# Fitting a helical minibinder to a type 11 methyltransferase

Oily side chains are favorable to bury, but they do little to fix a partner's orientation. Polar groups supply direction, but they must give up water to do so. A binder has to balance the two at this site on methyltransferase type 11 from Actinomycetes, where both kinds lie along loops and helices.

The target sequence is: MSTTSVLTGARMRWALAAGAAAAAGYWWFGDKAPYPYAQCRLLDLPLPFLTSDRLDTVLEPRRGERILEVGPGTGLQSLHIAPQLGPQGRLDVLDVQSEMLDHVMRRAAEQELDNVFPTRSDARELPFEDGTFDAMYLVTALGEIPEPERVLSEAARVLAPGGRLVVGEFFDRHWIPFGRLHRLADSSGLHLQTRSGSTLAYLARFSPCAAGPGSAEPSLVGV

The starting design, an 86-residue minibinder, is: PDLVKYFFEDFEASAEKLDALLAELAAEGITLTEEEIDEKALVAGNMFRDAMQKFVEENGNAPDFEEKFYKMKEESLAEIEAAPYA

Predicted structure:
Amino acid sequence: MSTTSVLTGARMRWALAAGAAAAAGYWWFGDKAPYPYAQCRLLDLPLPFLTSDRLDTVLEPRRGERILEVGPGTGLQSLHIAPQLGPQGRLDVLDVQSEMLDHVMRRAAEQELDNVFPTRSDARELPFEDGTFDAMYLVTALGEIPEPERVLSEAARVLAPGGRLVVGEFFDRHWIPFGRLHRLADSSGLHLQTRSGSTLAYLARFSPCAAGPGSAEPSLVGV
Amino acid sequence: PDLVKYFFEDFEASAEKLDALLAELAAEGITLTEEEIDEKALVAGNMFRDAMQKFVEENGNAPDFEEKFYKMKEESLAEIEAAPYA
């Protein structure tokens, strides 16, 4: 084994350990503080890499589209995406917890957004017809759902043939590593188009259509 | 409040270091598979989650918890950096 290979292995162990320690600290001090650091407040804080501007770049929302958000949290992304769809577009927000949906809808009403629609349901069995959505996204949500492969299968079903799925994940106690997401998506009929970010925090875009004319082979930039 | 910002920025720095190391490996002709990267990340995450849980059980109500956490983190990383490759 070469000296270079051995030294690089130790540096990689160090970098991964540093990332794990940082994520643990972020979760512990953000989640376990006596008061104002409840889960909802963490969802309003800027996440590493997973910003609204970067979601715009990967998701590419367009006026008139119908988009599904799963696990909207406090509505940070919901309130950013919905205005971009315009009065003839629509954002459906889905969660199993009516409390989260009520919070999102209250914030949407405060901003006079009338194109946000709540659905209380399990994402593993979406209450929508095949081909309903132009896009679907989950940011820091897929890792919270048991059996993520069922969510991905449902995503493939409810997306229109030219549609897209975007998944954003951040290295925390519930995240899905990219390699696992890629394998699960592929086996669910979702084909990687692009990935951006880092090993520890990424946004990945998939298509329900197999690669064909007009599809670009995704680049693994930043890995 | 300040701790949340600190660990947010610390995470970003760690992610940049990891990606720089992966790029150095690739430039030397060494490319880890997605599965190899996932495995290493999960092992590291589990190790620090377990260590953090124990640390919190022992120190969680201490008035100097924050200082103790920084010290434990720095000492753990120094030990990893100094560890032999045997």
């Amino acid at each position: 084994m070469s000296t270079t290979s051995v030294l690089t292995g130790a540096r990689m162990r160090w970098a991964l350990a540093a990332g794990a320690a940082a994520a643990a600290g972020y979760w512990w001090f953000g989640d376990k503080a006596p008061y104002p650091y409840a889960q909802c407040r963490l969802l309003d804080l800027p996440l590493p890499f997973l910003t609204s501007d970067r979601l715009d770049t990967v998701l590419e929302p367009r006026r008139g589209e119908r988009i599904l958000e799963v696990g909207p949290g406090t509505g940070l992304q919901s309130l950013h995406i919905a205005p971009q769809l315009g009065p003839q577009g629509r954002l459906d927000v889905l969660d199993v917890q009516s409390e989260m949906l009520d919070h999102v809808m209250r914030r949407a009403a405060e901003q006079e957004l009338d194109n946000v629609f709540p659905t209380r349901s399990d994402a593993r069995e979406l209450p929508f017809e095949d081909g309903t959505f132009d896009a679907m996204y989950l940011v820091t949500a897929l890792g919270e759902i048991p059996e993520p492969e069922r969510v991905l299968s449902e995503a493939a079903r409810v997306l229109a043939p030219g549609g897209r799925l975007v998944v954003g994940e951040f290295f925390d106690r519930h995240w899905i590593p990219f390699g696992r997401l890629h394998r699960l998506a592929d086996s669910s009929g979702l084909h990687l188009q692009t990935r951006s970010g880092s090993t520890l925090a990424y946004l990945a875009r998939f298509s329900p259509c197999a690669a064909g004319p007009g599809s670009a082979e995704p680049s693994l930039v930043g890995v | 409040p300040d701790l949340v910002k600190y660990f947010f920025e610390d995470f970003e720095a760690s992610a940049e270091k990891l990606d720089a190391l992966l790029a150095e490996l690739a430039a030397e002709g060494i490319t880890l598979t997605e599965e190899e990267i996932d495995e290493k990340a999960l092992v590291a995450g589990n190790m620090f989650r377990d260590a953090m849980q124990k640390f919190v059980e022992e120190n969680g109500n201490a008035p100097d918890f924050e200082e103790k956490f920084y010290k434990m983190k720095e000492e753990s990383l120094a030990e990893i950096e100094a560890a032999p490759y045997a």

All structures and binding outcomes here are computed, not measured. Each mutant is made from, and compared with, the best design so far, called the parent. Substitutions are always in the binder, and target residues are identified as such. At the outset, the binder cannot be placed reliably on the target.

## A41Q

Following A41Q, the target is predicted to be bound less well than by the parent. A small methyl group in helix 2 becomes a longer, polar amide. Neither design has a dependable placement, so contacts cannot explain the loss. A41 stays.

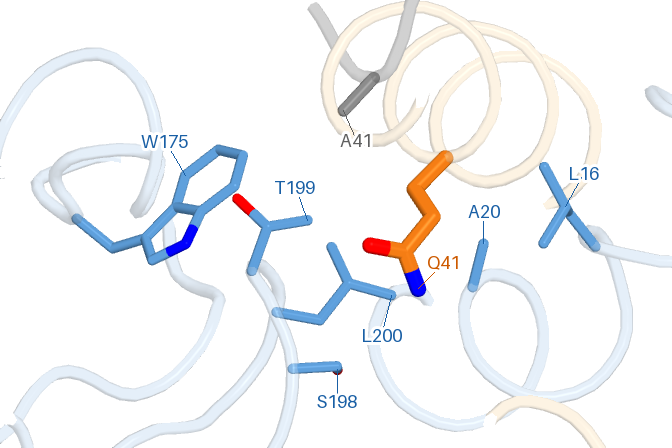
A41Q is shown with target W175, T199 and L200, with the old side chain in gray, the new one in orange and target residues in blue. These views use one predicted model apiece and draw its polar contacts as dashes; the description keeps to bonds found in a majority of the models.

## L18A

On this prediction, L18A would make binding weaker. Trimming leucine removes nonpolar surface from helix 1, which could cost packing within the binder or against the target, but both placements are too uncertain to tell. L18 stays.

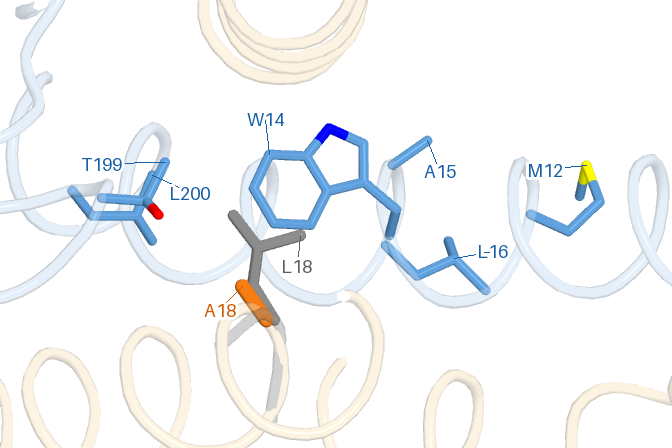
L18A is shown with target W14, L16, T199 and L200.

## A15L+L25V+I37R

For A15L+L25V+I37R, the computed strength of binding shrinks. One helix 1 side chain grows, another shortens, and helix 2 trades a hydrocarbon for a positive charge. There is still no trustworthy interface to interpret, and the starting design remains the parent.

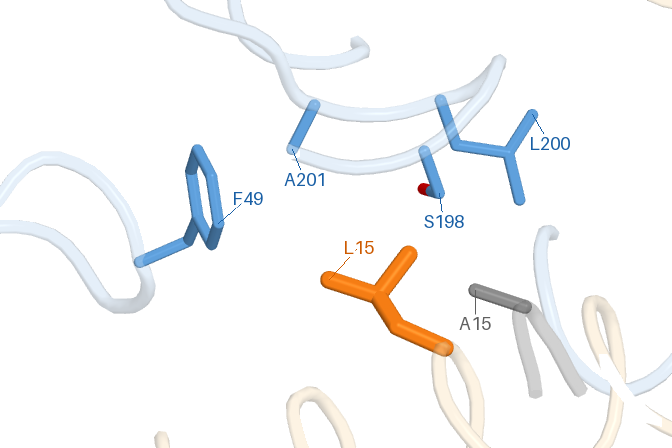
A15L is shown with target F49, L200 and A201.

## F8L

Per the model, F8L probably boosts affinity for the target by a large margin. The binder now takes a definite position, with L8 in helix 1 resting against target Y26, L45 and P48. Branched, nonpolar leucine plausibly suits these oily neighbors, although without reliable contacts for F8 it is unclear why it does better here. This mutant becomes the parent.

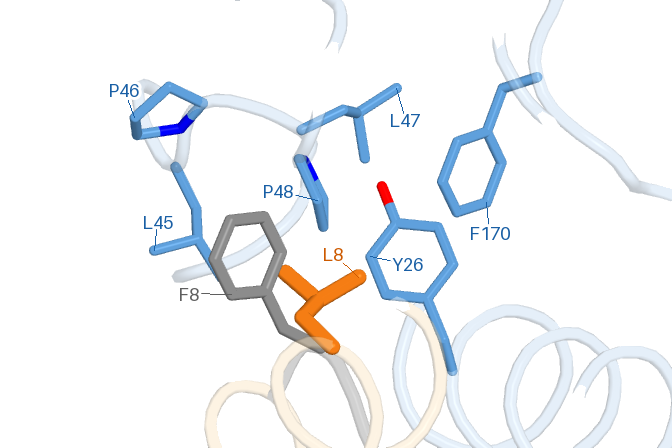
F8L is shown with target Y26, L45 and P48.

## R49Q

Carrying R49Q, the modelled complex appears less stable than the parent's. R49 in helix 2 only grazes target R173, whereas neutral glutamine settles against it. Binder I80 gains contact with target R13, while binder E16 loses target F49. Removing a charge beside a like charge might seem helpful, and these mixed changes do not clearly explain the decline. The parent stands.

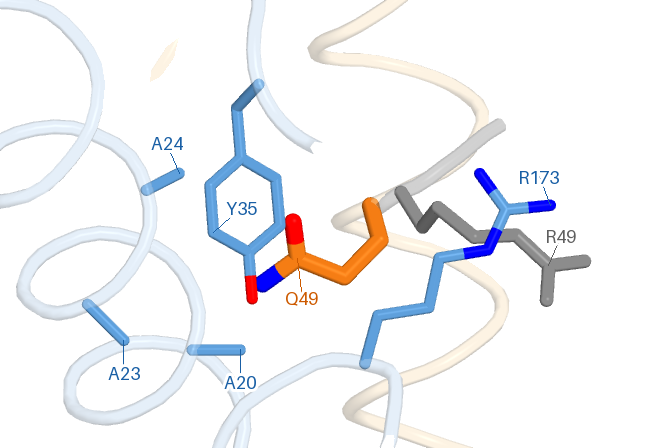
R49Q is shown with target Y35 and R173.

## L8F+D10L+E74D

The L8F+D10L+E74D mutant shows improved predicted binding. The binder shifts, and the restored F8 meets target W28, L47 and P48, where leucine meets target Y26, L45 and P48. Position 10 gives up its contact with target A22, and position 74 in helix 3 has no lasting contact before or after. Binder V4 and F7 leave target Y26, and binder F11 leaves target G19.

Phenylalanine thus appears workable at position 8 in this context, though no single substitution can take the credit. All three are carried forward.

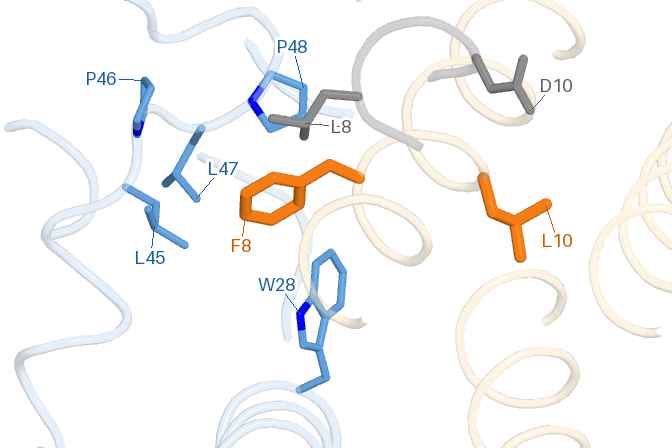
L8F and D10L are shown with target W28, L47 and P48, with the old binder overlaid on the new pose.

## F7V+F11L+D19H+E34N

Following F7V+F11L+D19H+E34N, the target is expected to be bound far less well, and the binder loses its defined position. In the parent, F7 touches target A24, and F11 nestles among target P48, F49, F170, F171, L200 and A201. Binder D19 hydrogen-bonds to target T199, and binder E34 to target H182. Shrinking two rings while replacing two carboxylates probably weakens several anchors at once. None of these changes is kept.

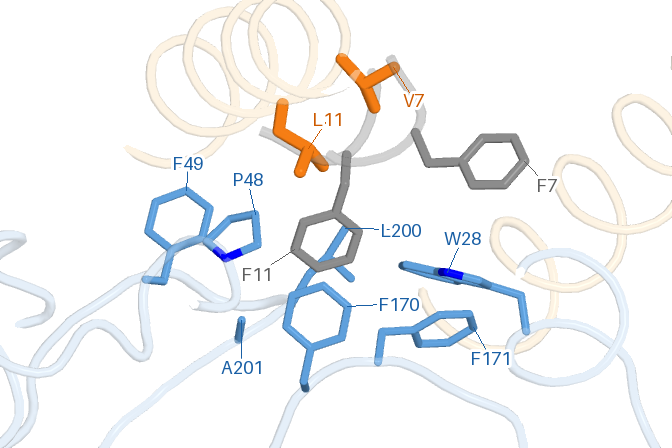
F11L and F7V are overlaid on the parent's pose, with target W28, F49, F170 and L200.

## F7Y+F8L+D38K

On this prediction, F7Y+F8L+D38K would make binding much weaker, with no reliable placement left. Position 7 gains a hydroxyl, and position 8 loses the ring lying against target W28, L47 and P48. In helix 2, the parent's D38 hydrogen-bonds to the backbone of target G179 and R180. Lysine's side chain cannot accept such bonds, making it a plausible but unproven cause. The parent is retained.

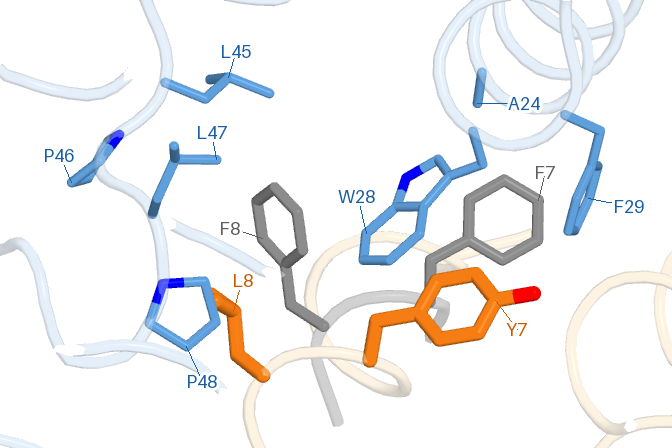
F7Y and F8L are overlaid on the parent's pose, with target A24, W28, L47 and P48.

## P1H+L22N+D38L+R49M

For P1H+L22N+D38L+R49M, predicted binding strength falls sharply, and the placement becomes uncertain. The parent's P1 has no lasting target contact, but its L22 leans on target T199 and its R49 on target F29. Leucine at position 38 cannot reproduce aspartate's hydrogen bonds, so suspicion again falls there, though the other substitutions may contribute. The mutant is set aside.

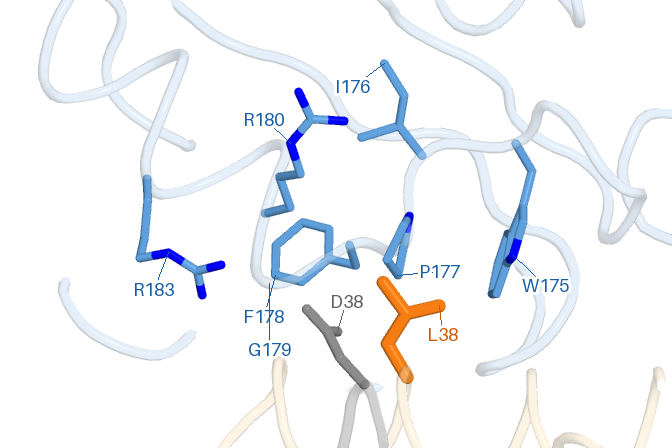
D38L is overlaid on the parent's pose, with target P177, G179 and R180.

## V4A+L22F+I37R+A82E

Per the model, V4A+L22F+I37R+A82E probably lowers affinity greatly. Alanine at position 4 scarcely reaches target L45, against which valine sits. F22 preserves contact with target T199, R37 loses isoleucine's faint touch there, and position 82 stays off the interface.

As the binder shifts, its D38 gains a salt bridge to target R183, but its F11, E12 and A15 all lose target F49. The new charge pair apparently cannot repay that lost packing. The parent is unchanged.

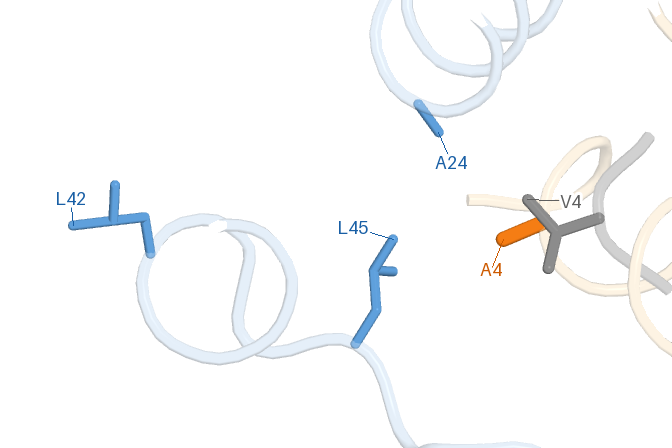
V4A is shown with target A24, L42 and L45.

## D38N

Carrying D38N, the modelled complex appears far less stable and has no well-defined arrangement. This mutant isolates position 38 while nearly preserving its shape. Target G179 and R180 lie at the start of a helix, where exposed backbone NH groups typically welcome a negative charge. Asparagine removes that charge and replaces an accepting oxygen with a donor. A need for the carboxylate would also fit the lysine and leucine mutants. D38 stays.

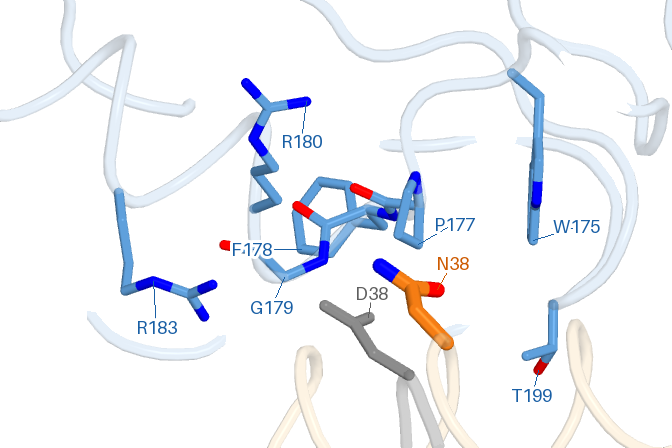
D38N is overlaid on the parent's pose, with target P177, G179, R180 and R183.

## E9I+E12A+A27E

The E9I+E12A+A27E mutant shows greatly reduced predicted binding and cannot be placed with confidence. Of these helix 1 positions, only E12 steadily touches the target in the parent, lying against target P48 and F49. Glutamate's methylene groups can pack against rings, so shortening it may be the cost, although it is not tested alone. The parent stands.

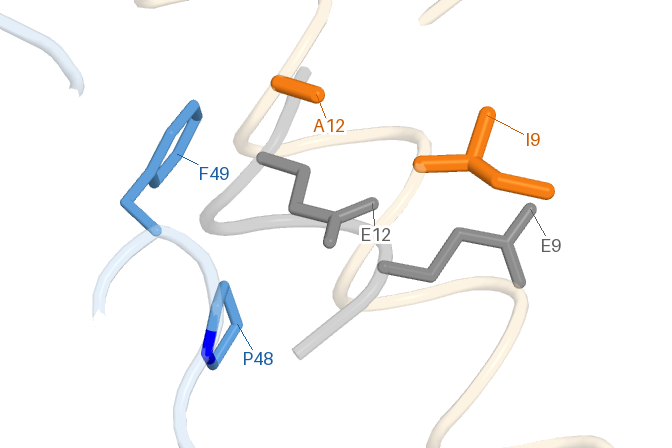
E12A and E9I are overlaid on the parent's pose, with target P48 and F49.

## V4P+E9I+L42E+R49Q

Following V4P+E9I+L42E+R49Q, the target is predicted to be bound better than by the parent. P4 keeps valine's contact with target L45 and adds target A20, while position 9 remains off the interface. Binder L42 merely brushes target F171, but E42 hydrogen-bonds to target W175, whose indole NH is a natural partner for a carboxylate. Position 49 exchanges packing against target F29 for glancing contacts with target W28 and F171. The binder shifts, and its F11 loses target F171.

The new hydrogen bond may help, but its effect is not isolated. All four substitutions are carried forward, including R49Q, which is unfavorable alone in an earlier parent.

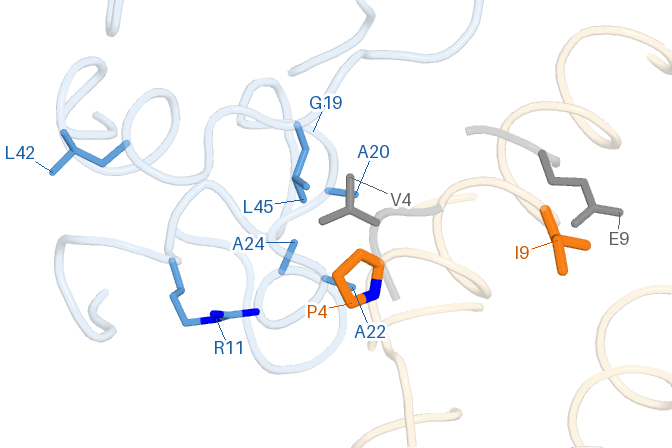
V4P and E9I are shown with target A20, A24 and L45.

## P84T

On this prediction, P84T would make binding stronger. Neither residue makes lasting contact with the target, so local contacts do not explain the gain, though the binder does shift. Threonine restores the backbone NH that proline lacks and might act indirectly through the end of helix 3. This mutant becomes the parent.

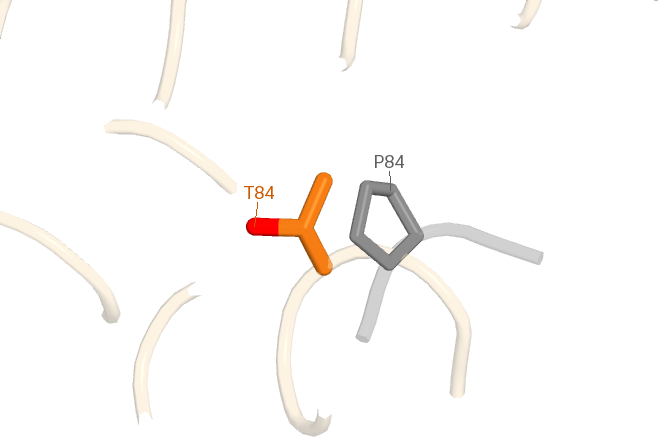
P84T is shown with no target residue near enough to draw.

## P4Q+G45A+A62S+A82E

For P4Q+G45A+A62S+A82E, computed binding strength drops steeply. The parent's P4 rests on target C40 and L45, whereas Q4 contacts target L42 and L45 and hydrogen-bonds to the former's backbone. Positions 62 and 82 stay clear of the target.

Alanine at position 45 presses on target F171, which glycine only skims. The binder shifts, and its F11 and F48 also reach that ring, but its E42 loses the bond to target W175. The added methyl may displace helix 2, and the new contacts apparently do not compensate. The parent is kept.

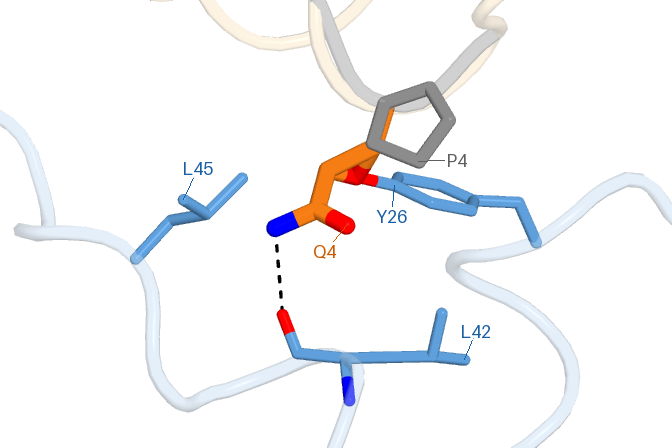
P4Q is shown with target Y26, L42 and L45, with the old binder overlaid on the new pose.

## N46A

Per the model, N46A probably leaves affinity about the same. Both side chains just brush target F171 from helix 2, suggesting that the amide contributes little. Binder F7 gains contact with target C40 without evident benefit. The substitution is not carried forward.

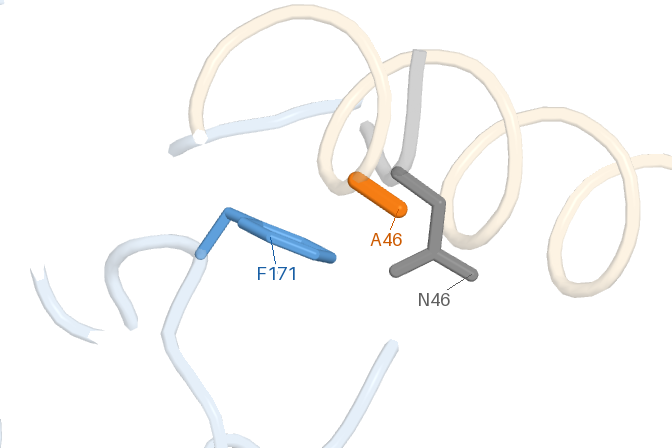
N46A is shown with target F171.

## V4P+E9I+D10L+L42E+R49Q+E74D+P84T

The best design overall is the P84T mutant, which differs from the start by these seven substitutions. Its predicted binding is far better than the starting design's, and its interface is modelled with confidence.

Its sequence is: PDLPKYFFILFEASAEKLDALLAELAAEGITLTEEEIDEKAEVAGNMFQDAMQKFVEENGNAPDFEEKFYKMKDESLAEIEAATYA

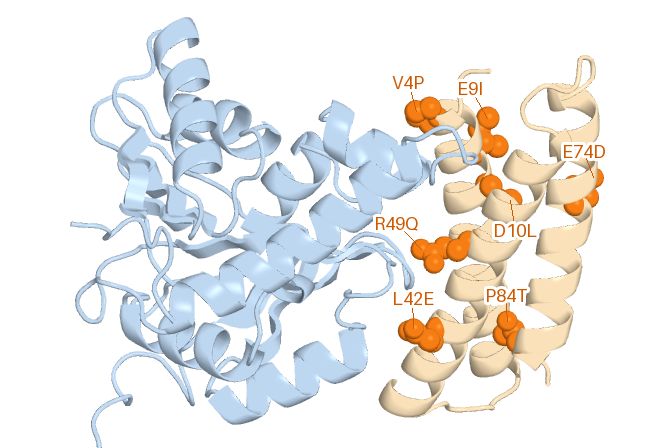
The whole final complex is shown with the target in pale blue, the binder in pale orange and side chains that differ from the start as orange spheres.

## What this target wants from a binder

The predictions favor a largely nonpolar face on helix 1. Aromatic F11 sits among target P48, F49, F170, L200 and A201, flanked by F7 on target P36, Y37 and F170 and by F8 on target C40 and P48. Binder P4, E12, A15, L18 and L22 extend this face, with position 12 apparently needing some length. These preferences rest mostly on contacts and combined substitutions.

They also favor carboxylates placed for hydrogen bonding. The clearest case is binder D38 against the backbone of target G179 and R180, where even asparagine is strongly disfavored. Binder D19, E34 and E42 pair with target T199, H182 and W175, respectively.

The predictions argue against neutralizing or reversing the charge at position 38, and against combinations that shrink the aromatic face or pull the binder off target F49 or W175. Position 46 tolerates alanine, and distant position 84 does better with threonine than with proline, so added contacts alone are a poor guide to predicted binding.